# Nanobody changes against a Streptomyces C40 family peptidase

The target was a C40 family peptidase from Streptomyces, possibly a single domain of the full protein.

Target sequence: LGDDSSASGRAAAAFSAAQSKIGSPYVYGASGPSSYDCSGLTSWAYAQAGVSIPRTSEAQAGIGTRLTRSQLQVGDLVFFFNDLHHVGLYAGNGQILHAPRTGTVVRYESMDTIGGPFMFGVRV

The site consisted mostly of loops, which supplied Tyr26 to Ala30, Pro54 to Thr56, Phe81, Asp83, His85, Arg101 and Thr102. Helices added Cys38, Ser57 and Glu58. The binder was a nanobody of 118 residues.

Starting design: QVQLQESGGGLVQAGGSLRLSCAASGTIRPFDDAGWYRQAPGKERELVAGISSGGITNYADSVKSRFTISRDNAKNTVYLQMNSLKPEDTAVYYCAARRYDPSWGNYWGQGTQVTVSS

The two are predicted to dock like this:
Amino acid sequence: LGDDSSASGRAAAAFSAAQSKIGSPYVYGASGPSSYDCSGLTSWAYAQAGVSIPRTSEAQAGIGTRLTRSQLQVGDLVFFFNDLHHVGLYAGNGQILHAPRTGTVVRYESMDTIGGPFMFGVRV
Amino acid sequence: QVQLQESGGGLVQAGGSLRLSCAASGTIRPFDDAGWYRQAPGKERELVAGISSGGITNYADSVKSRFTISRDNAKNTVYLQMNSLKPEDTAVYYCAARRYDPSWGNYWGQGTQVTVSS
Repeated sequence: LGDDSSASGRAAAAFSAAQSKIGSPYVYGASGPSSYDCSGLTSWAYAQAGVSIPRTSEAQAGIGTRLTRSQLQVGDLVFFFNDLHHVGLYAGNGQILHAPRTGTVVRYESMDTIGGPFMFGVRV
Repeated sequence: QVQLQESGGGLVQAGGSLRLSCAASGTIRPFDDAGWYRQAPGKERELVAGISSGGITNYADSVKSRFTISRDNAKNTVYLQMNSLKPEDTAVYYCAARRYDPSWGNYWGQGTQVTVSS
């Protein structure tokens, strides 16, 4: 897994953990182990990498330096909508891994089909 | 314009109960998801309980079995019944709601203080 204490090591470990949860149902307010909401998935994933991040997407948006789309690396947090109420993990190639909404599952999705604007990323 | 307003907070002795209410105005359509969060001084806001449109509930481990979330879609209101309250439940409690159609909306209330004295 490489050096899990570095930013790239933490992001890789978090992303790998989130990948193991593909297919898990979205449940509002859930943060694992069997169901997740958007920020519940990201917080759970980083906890598996040994890093505590805030529970809400809005709070997660404030924990680090804001990244433009071209600066994103796999595992970075990616925020959507002007009020920052949605977050996922960057998956490369303009995609995220996220828990989208009630009635869906943890899955990959294009950043361009989320239904609201990309705002910025954050490296944990 | 959609607004959420919490009520039912206050001062209560340890072991007591409170019922929080969260009323929506500016809409008659029920939300898809709703929940309660709390924030104690110097702490991050934490999820307390969530409820989906289908009635699926979720609770923080620290409140499981003591708190019950429910909703009344006819009144567009979400409730949090808090039993066996402890001093560590002291916080500002916030109602949150989410709607996905026709576009995603996320709404927060202003908060209501709950203080549990020993």

Numbering ran sequentially along each chain and followed no antibody scheme. All structures and effects were computed, by comparing predicted complexes, and none was measured. Each trial changed the running best, initially the starting design, and was compared with it.

## Trial 1: Arg29→Phe and Arg98→Lys

With Arg29→Phe in CDR1 and Arg98→Lys in CDR3, the nanobody was predicted to bind more tightly, and it became the running best. Binder Arg98 had hydrogen-bonded to target Tyr26. Lysine kept the positive charge but lay against target Tyr28 and hydrogen-bonded to His85. Position 29 had no consistent contact as either residue. The slimmer lysine may have fitted better, although the two changes were not tested separately.

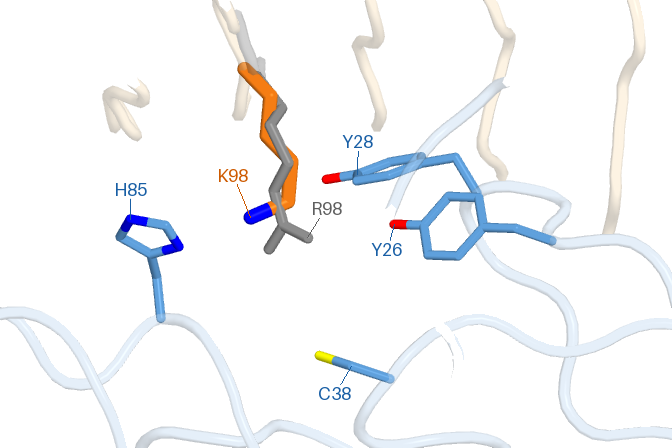
Arg98→Lys near target Tyr26, Tyr28, Cys38 and His85, with the old side chain in gray, the new one in orange and target residues in blue. Throughout, dashed lines are the polar contacts of just the one model drawn; the description keeps to bonds found in a majority of the models.

## Trial 2: Ala34→Ser

Ala34→Ser in CDR1 ranked lower and was dropped. Both side chains only grazed target Tyr28, and the variant even gained a contact between binder Trp108 and target Glu58. The contacts therefore did not explain the decline, though a hydroxyl may have been poorly accommodated here.

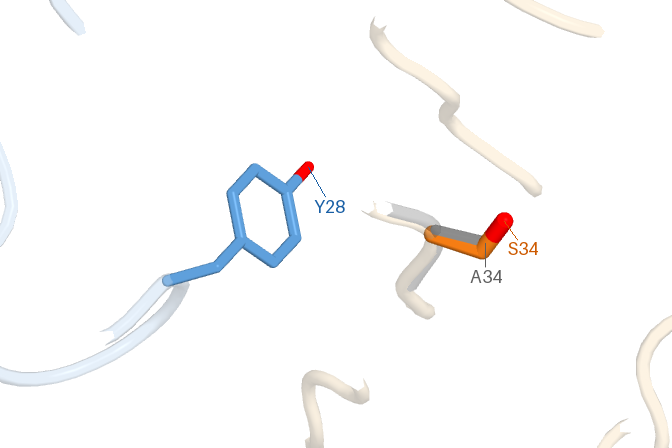
Ala34→Ser beside target Tyr28.

## Trial 3: Trp104→Pro

Predicted affinity increased with Trp104→Pro in CDR3, which was carried forward. The tryptophan had spread across target Phe81, His85, His86, Pro100, Arg101 and Ile114, whereas proline touched only Phe81. Binder Tyr37 also lost its hydrogen bond to target Tyr28.

In exchange, binder Lys98 bonded to the backbone of target His85, and binder Tyr100 formed hydrogen bonds to the backbone and side chain of target Thr102. Proline is compact and restricts the backbone, so it may have settled CDR3 into a shape that let its neighbors make these bonds.

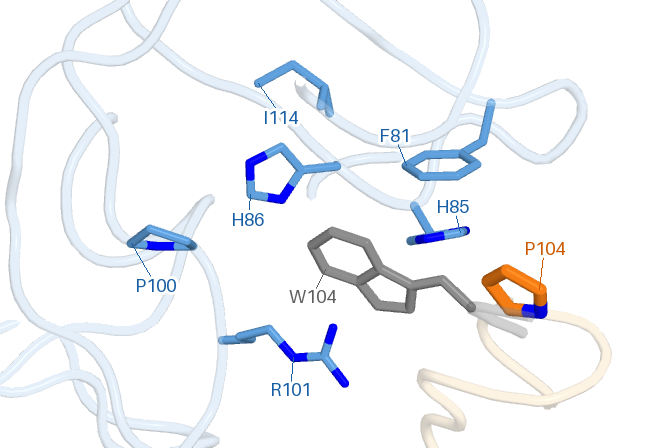
Trp104→Pro with target Phe81, His85, His86, Pro100, Arg101 and Ile114.

## Trial 4: Pro30→Thr and Asn58→Val

Pro30→Thr in CDR1 and Asn58→Val in CDR2 strengthened the modelled interaction, and both entered the running best. Binder Asn58 had hydrogen-bonded to the backbone of target Gly29 and touched Ala30. Valine gave up that bond and nestled against target Val27, Gly29 and Ala30, a largely nonpolar stretch that plausibly suited a small hydrophobic side chain. Position 30 made no lasting contact before or after, but an indirect contribution could not be excluded.

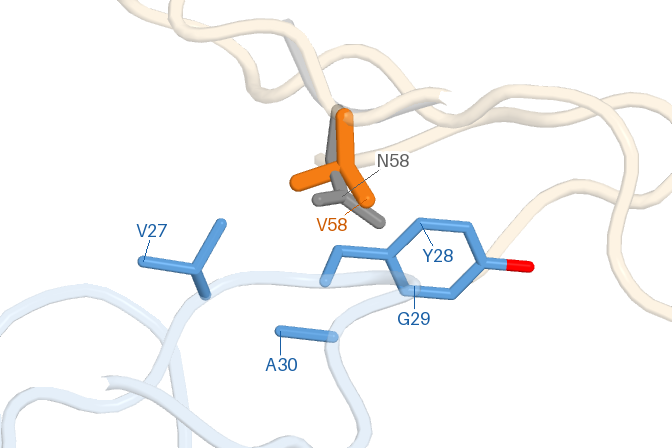
Asn58→Val with target Val27, Tyr28, Gly29 and Ala30.

## Trial 5: Lys98→Glu and Pro104→Trp

The CDR3 pair Lys98→Glu and Pro104→Trp had a strongly negative predicted effect and was discarded. The nanobody shifted on the target. Glu98 hydrogen-bonded to target Tyr26, replacing the lysine's contacts with Tyr28 and the His85 backbone, while Trp104 rested on target His85 instead of Phe81. Binder Tyr100 lost its hold on target Thr102. That loss mirrored trial 3 and may have followed from the returning tryptophan, but the charge reversal could also have contributed.

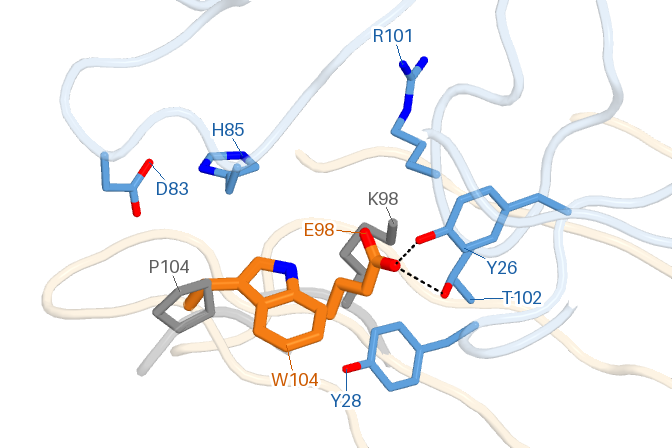
Lys98→Glu and Pro104→Trp near target Tyr26, Tyr28, Asp83, His85, Arg101 and Thr102, with the old binder laid onto the new pose.

## Trial 6: Tyr100→Ser

After Tyr100→Ser in CDR3, predicted affinity decreased sharply, so tyrosine stayed. It had lain against target Arg101 and Thr102 and hydrogen-bonded to the latter, while serine reached nothing consistently. Also gone were the bond from binder Lys98 to the target His85 backbone, the salt bridge from binder Asp101 to target Arg101, and the contact of binder Pro104 with target Phe81. The long aromatic side chain apparently anchored much of the loop, which a hydroxyl on a short stem could not do.

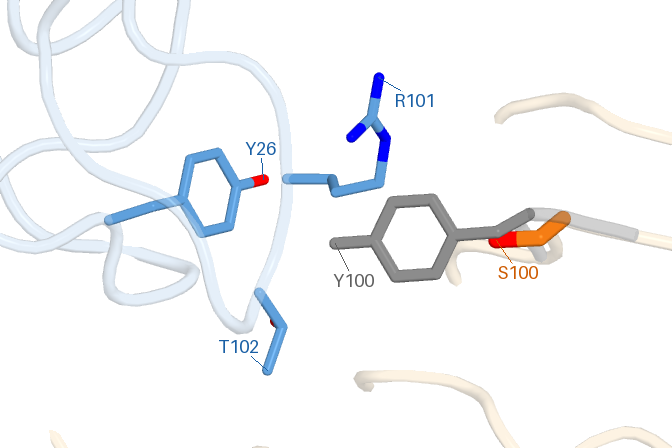
Tyr100→Ser with target Tyr26, Arg101 and Thr102.

## Trial 7: Asp33→Ser

Asp33→Ser in CDR1 ranked far lower and was not kept. Binder Asp33 had sat against target Tyr28 and hydrogen-bonded to Thr102, linking two target loops. The variant could not be placed reliably, so its contacts were unknown. Serine probably lacked the reach or the charge that made the carboxylate a good partner for the threonine.

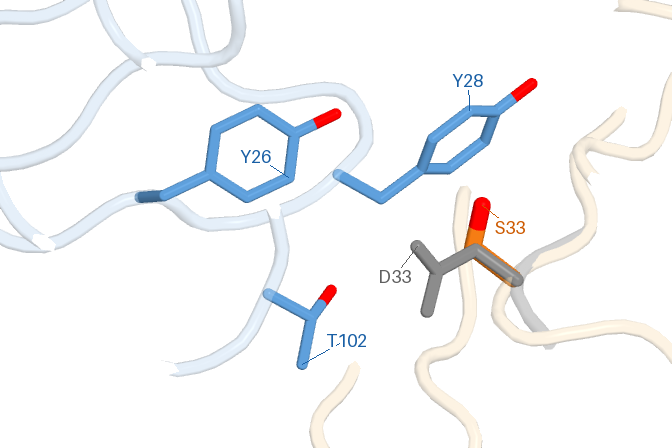
Asp33→Ser near target Tyr26, Tyr28 and Thr102, with the variant laid onto the earlier design's pose.

## Trial 8: Lys98→Pro

The nanobody carrying Lys98→Pro was predicted to bind much more weakly and was set aside. No dependable binding mode emerged. Proline had neither the long chain that had lain along target Tyr28 nor the amino group to bond with the His85 backbone. Its ring may also have distorted the start of CDR3.

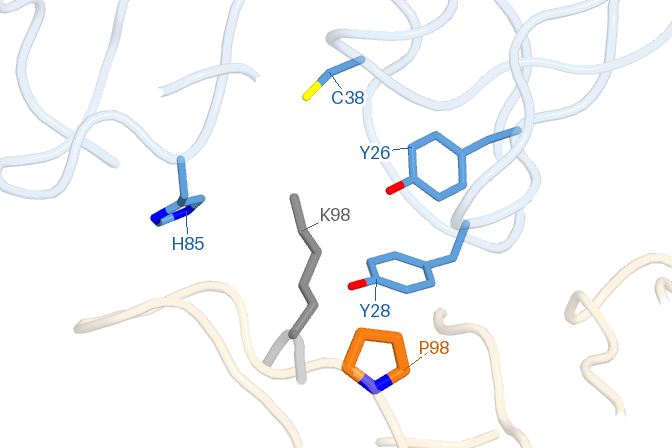
Lys98→Pro with target Tyr26, Tyr28, Cys38 and His85.

## Trial 9: Asp33→Val and Asp101→Gly

Combining Asp33→Val in CDR1 with Asp101→Gly in CDR3 greatly weakened the modelled interaction, and neither was retained. The binder's position became uncertain. Valine could not reproduce the hydrogen bond from binder Asp33 to target Thr102, and glycine could not form the salt bridge to target Arg101. Since replacing Asp33 alone had already been very costly, the importance of the salt bridge remained open.

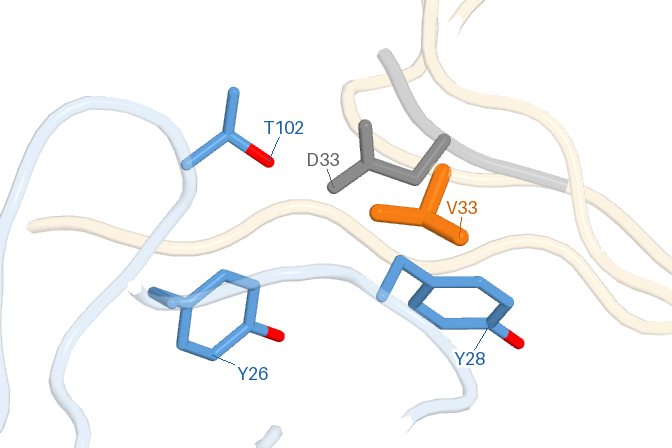
Asp33→Val near target Tyr26, Tyr28 and Thr102, with the variant laid onto the earlier design's pose.

## Trial 10: Ala34→Gly

Ala34→Gly left predicted affinity essentially unchanged, and the running best kept its alanine. Glycine, like alanine, only brushed target Tyr28, although binder Pro104 lost contact with target Phe81. Together with trial 2, this suggested that the methyl group added little, and that removing it was easier to tolerate than adding a hydroxyl.

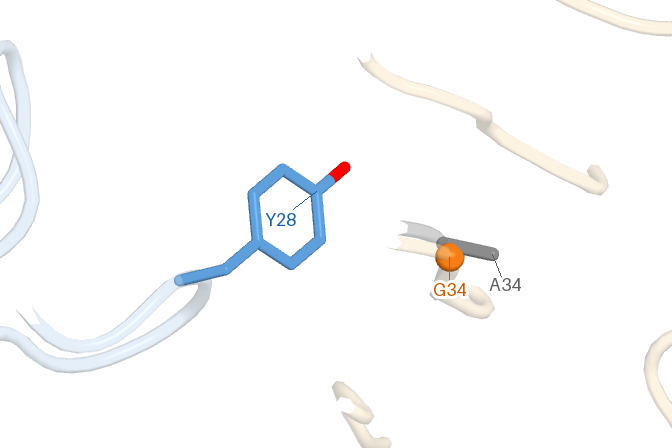
Ala34→Gly beside target Tyr28.

## Trial 11: Lys98→Pro and Gly105→Ser

For Lys98→Pro with Gly105→Ser, both in CDR3, the predicted effect was strongly negative, and the running best stood. Binder Lys98 had engaged target Tyr28 and His85, while Gly105 had skimmed target Asp83 and His85. The variant had no trustworthy placement. Proline at 98 had done the same by itself, so little could be learned about the serine.

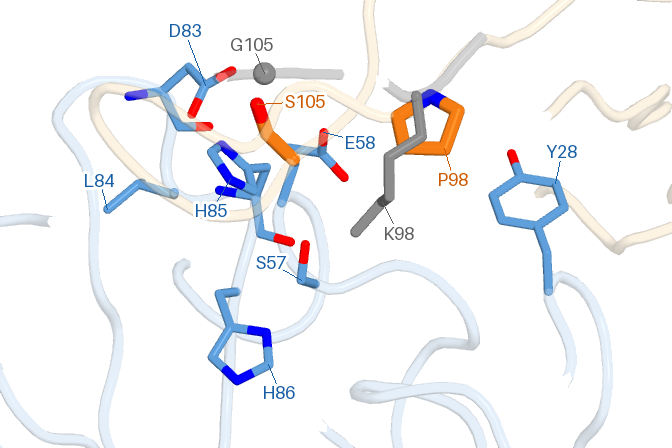
Lys98→Pro and Gly105→Ser near target Tyr28, Ser57, Glu58, Asp83, Leu84, His85 and His86, with the variant laid onto the earlier design's pose.

## Trial 12: Tyr100→Gly and Gly105→Ala

Tyr100→Gly and Gly105→Ala together ranked far below the running best and were dropped. The prediction did not settle on a reliable complex. Glycine removed the binder side chain that had gripped target Arg101 and Thr102, which in light of trial 6 was probably enough to explain the fall. The effect of the added methyl near target Asp83 and His85 could not be separated out.

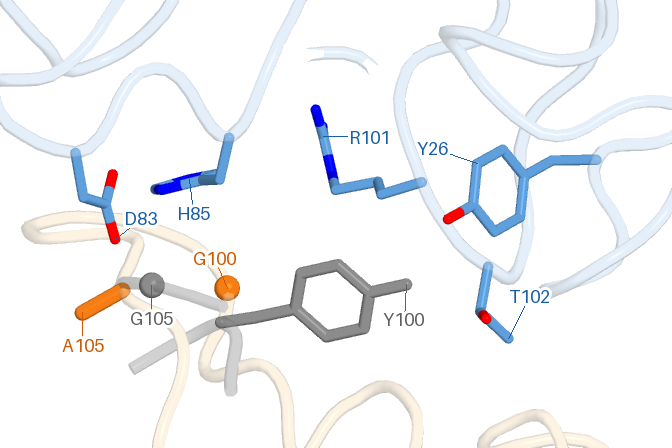
Tyr100→Gly and Gly105→Ala with target Tyr26, Asp83, His85, Arg101 and Thr102.

## Trial 13: Gly50→Asp and Tyr100→Phe

Predicted affinity dropped steeply with Gly50→Asp in CDR2 and Tyr100→Phe in CDR3, so both were rejected. No convincing orientation was found. Phenylalanine kept the ring but lacked the hydroxyl for bonding to target Thr102. Aspartate put bulk and charge where binder Gly50 had lightly touched target Tyr28. Either change could have been responsible.

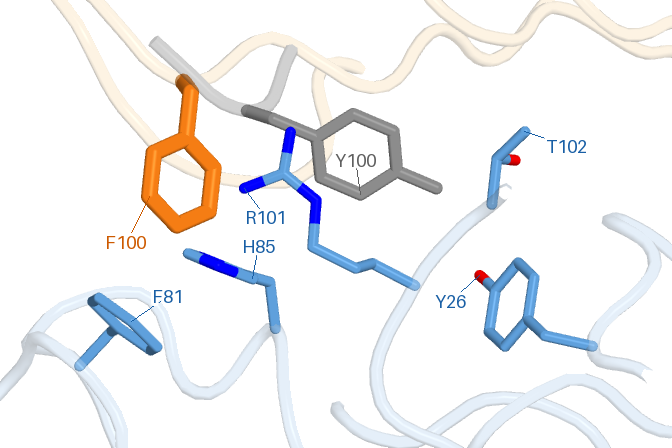
Tyr100→Phe near target Tyr26, Phe81, His85, Arg101 and Thr102, with the variant laid onto the earlier design's pose.

## Trial 14: Asn106→Leu

With Asn106→Leu in CDR3, the binder was predicted to bind more weakly, and asparagine was retained. It had touched target Glu58 and His85 and hydrogen-bonded to Glu58. Leucine lay against target Tyr28 and His85 instead, keeping the bond from its own backbone to target Asp83. Binder Lys98 switched its hydrogen bond from the target His85 backbone to Tyr26, and binder Tyr37 regained one to target Tyr28. These gains apparently did not offset the lost bonds, suggesting that Glu58 was better served by a polar partner.

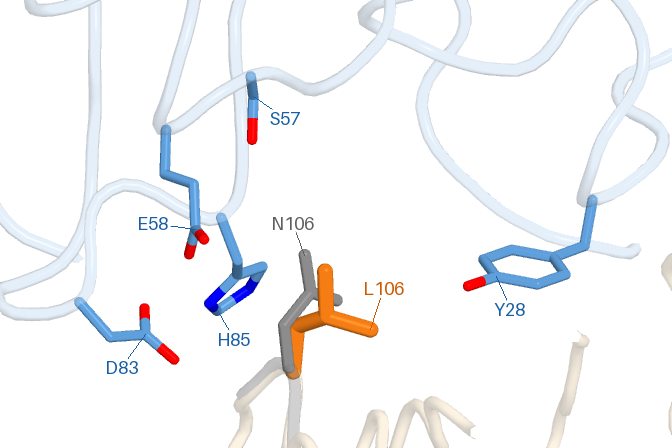
Asn106→Leu with target Tyr28, Ser57, Glu58, Asp83 and His85.

## Trial 15: Gly105→Thr

The modelled interaction became much weaker with Gly105→Thr, which was not adopted. Glycine had grazed target Asp83 and His85, and threonine grazed only His85. New contacts joined binder Tyr37 to target Tyr28, binder Glu44 to target Pro54, and the binder Pro104 backbone to target His85. However, binder Lys98 lost both Tyr28 and the His85 backbone, and binder Asn106 lost its bond to target Glu58. The loop may have needed glycine's small size or backbone freedom to position these neighbors.

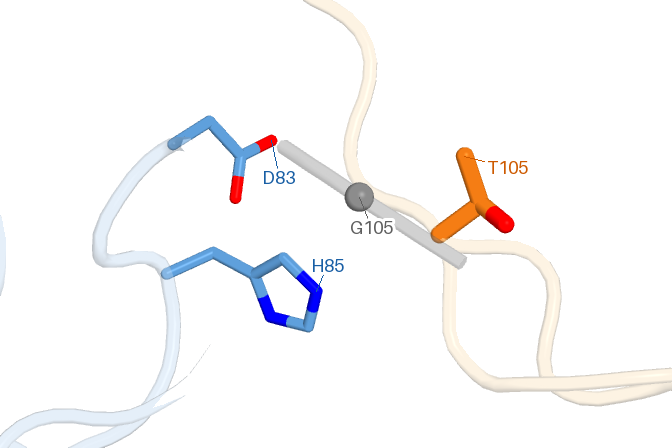
Gly105→Thr with target Asp83 and His85.

## Trial 16: Val58→Ile and Pro104→Thr

Val58→Ile in CDR2 plus Pro104→Thr in CDR3 ranked lower, leaving the running best in place. Isoleucine still touched target Gly29 and Ala30 but no longer Val27. Threonine lost the proline's contact with target Phe81 and merely brushed His85. Binder Tyr100 gained a hydrogen bond to target Tyr26 but lost its bond to the Thr102 backbone and its snug fit against that residue. This was consistent with proline organizing CDR3, though the isoleucine's share was unknown.

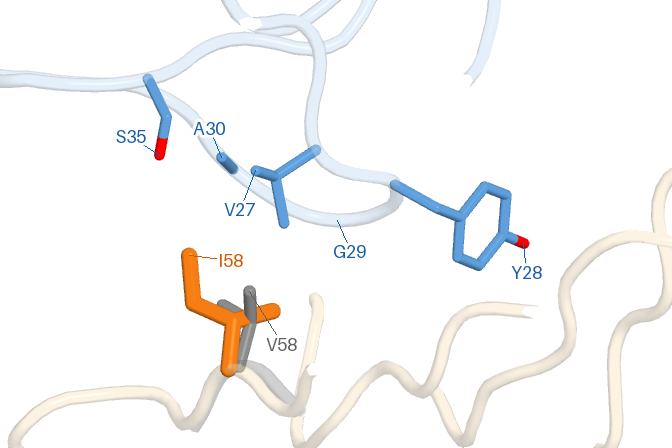
Val58→Ile with target Val27, Tyr28, Gly29, Ala30 and Ser35.

## Trial 17: Gly35→Asp and Tyr100→Phe

Gly35→Asp in CDR1 with Tyr100→Phe in CDR3 had a large negative predicted effect and was discarded. The binder again lacked a well-defined position. Binder Gly35 had been in marginal contact with target Tyr28, where aspartate may have been crowded, and phenylalanine removed the hydroxyl that bonded to target Thr102. Both phenylalanine variants also carried a new aspartate, so the value of that hydroxyl was never isolated.

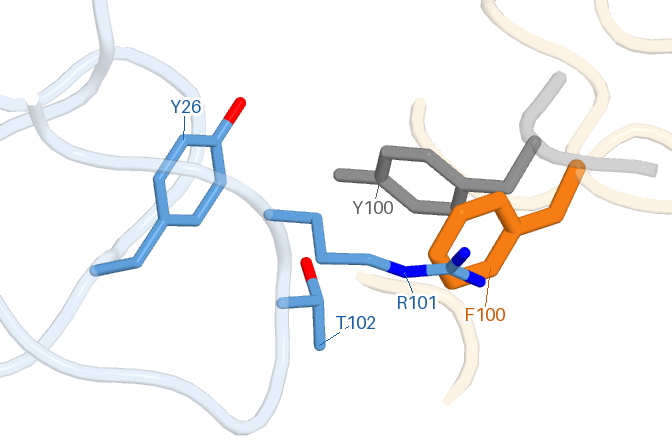
Tyr100→Phe near target Tyr26, Arg101 and Thr102, with the variant laid onto the earlier design's pose.

## The best design

The best design overall came from trial 4 and carried Arg29→Phe, Pro30→Thr, Asn58→Val, Arg98→Lys and Trp104→Pro. It ranked far higher than the starting design, and its interface was predicted with confidence.

Final sequence: QVQLQESGGGLVQAGGSLRLSCAASGTIFTFDDAGWYRQAPGKERELVAGISSGGITVYADSVKSRFTISRDNAKNTVYLQMNSLKPEDTAVYYCAAKRYDPSPGNYWGQGTQVTVSS

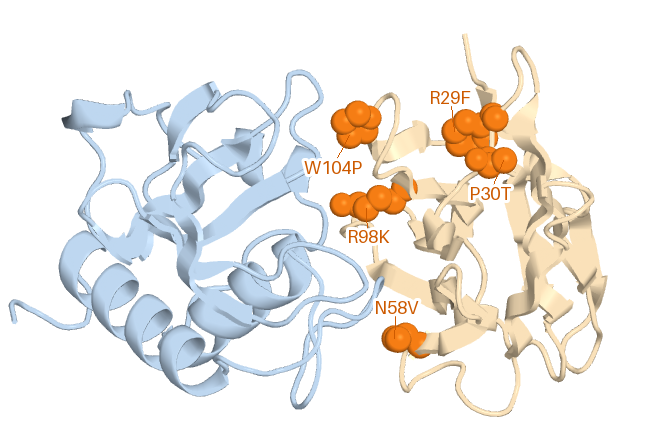
The whole final complex, with the target in pale blue, the binder in pale orange and side chains that differ from the start as orange spheres.

## What the predictions favored for this target

The predictions favored three main binder anchors. These were an aspartate at 33 linking target Tyr28 and Thr102, a lysine at 98 spanning target Tyr28 and the His85 backbone, and a tyrosine at 100 holding target Arg101 and Thr102.

Around them, the preferred CDR3 had a compact proline at 104, a glycine at 105 and a polar asparagine at 106 facing target Glu58. Valine at 58 appeared to suit the nonpolar patch of target Val27, Gly29 and Ala30, though it was only introduced as part of a pair. Binder Asp101 added a salt bridge, and framework Tyr37, Leu47 and Trp108 added contacts, none of them tested alone.

The predictions argued against shortening the side chains at 33 or 100, and against proline at 98, tryptophan at 104, threonine at 105, leucine at 106 and serine at 34. Aspartate at 35 or 50 was suspect but unproven. Overall, they favored preserving the CDR3 hydrogen bonds to target Thr102, His85 and Glu58 over adding bulk or new contacts elsewhere.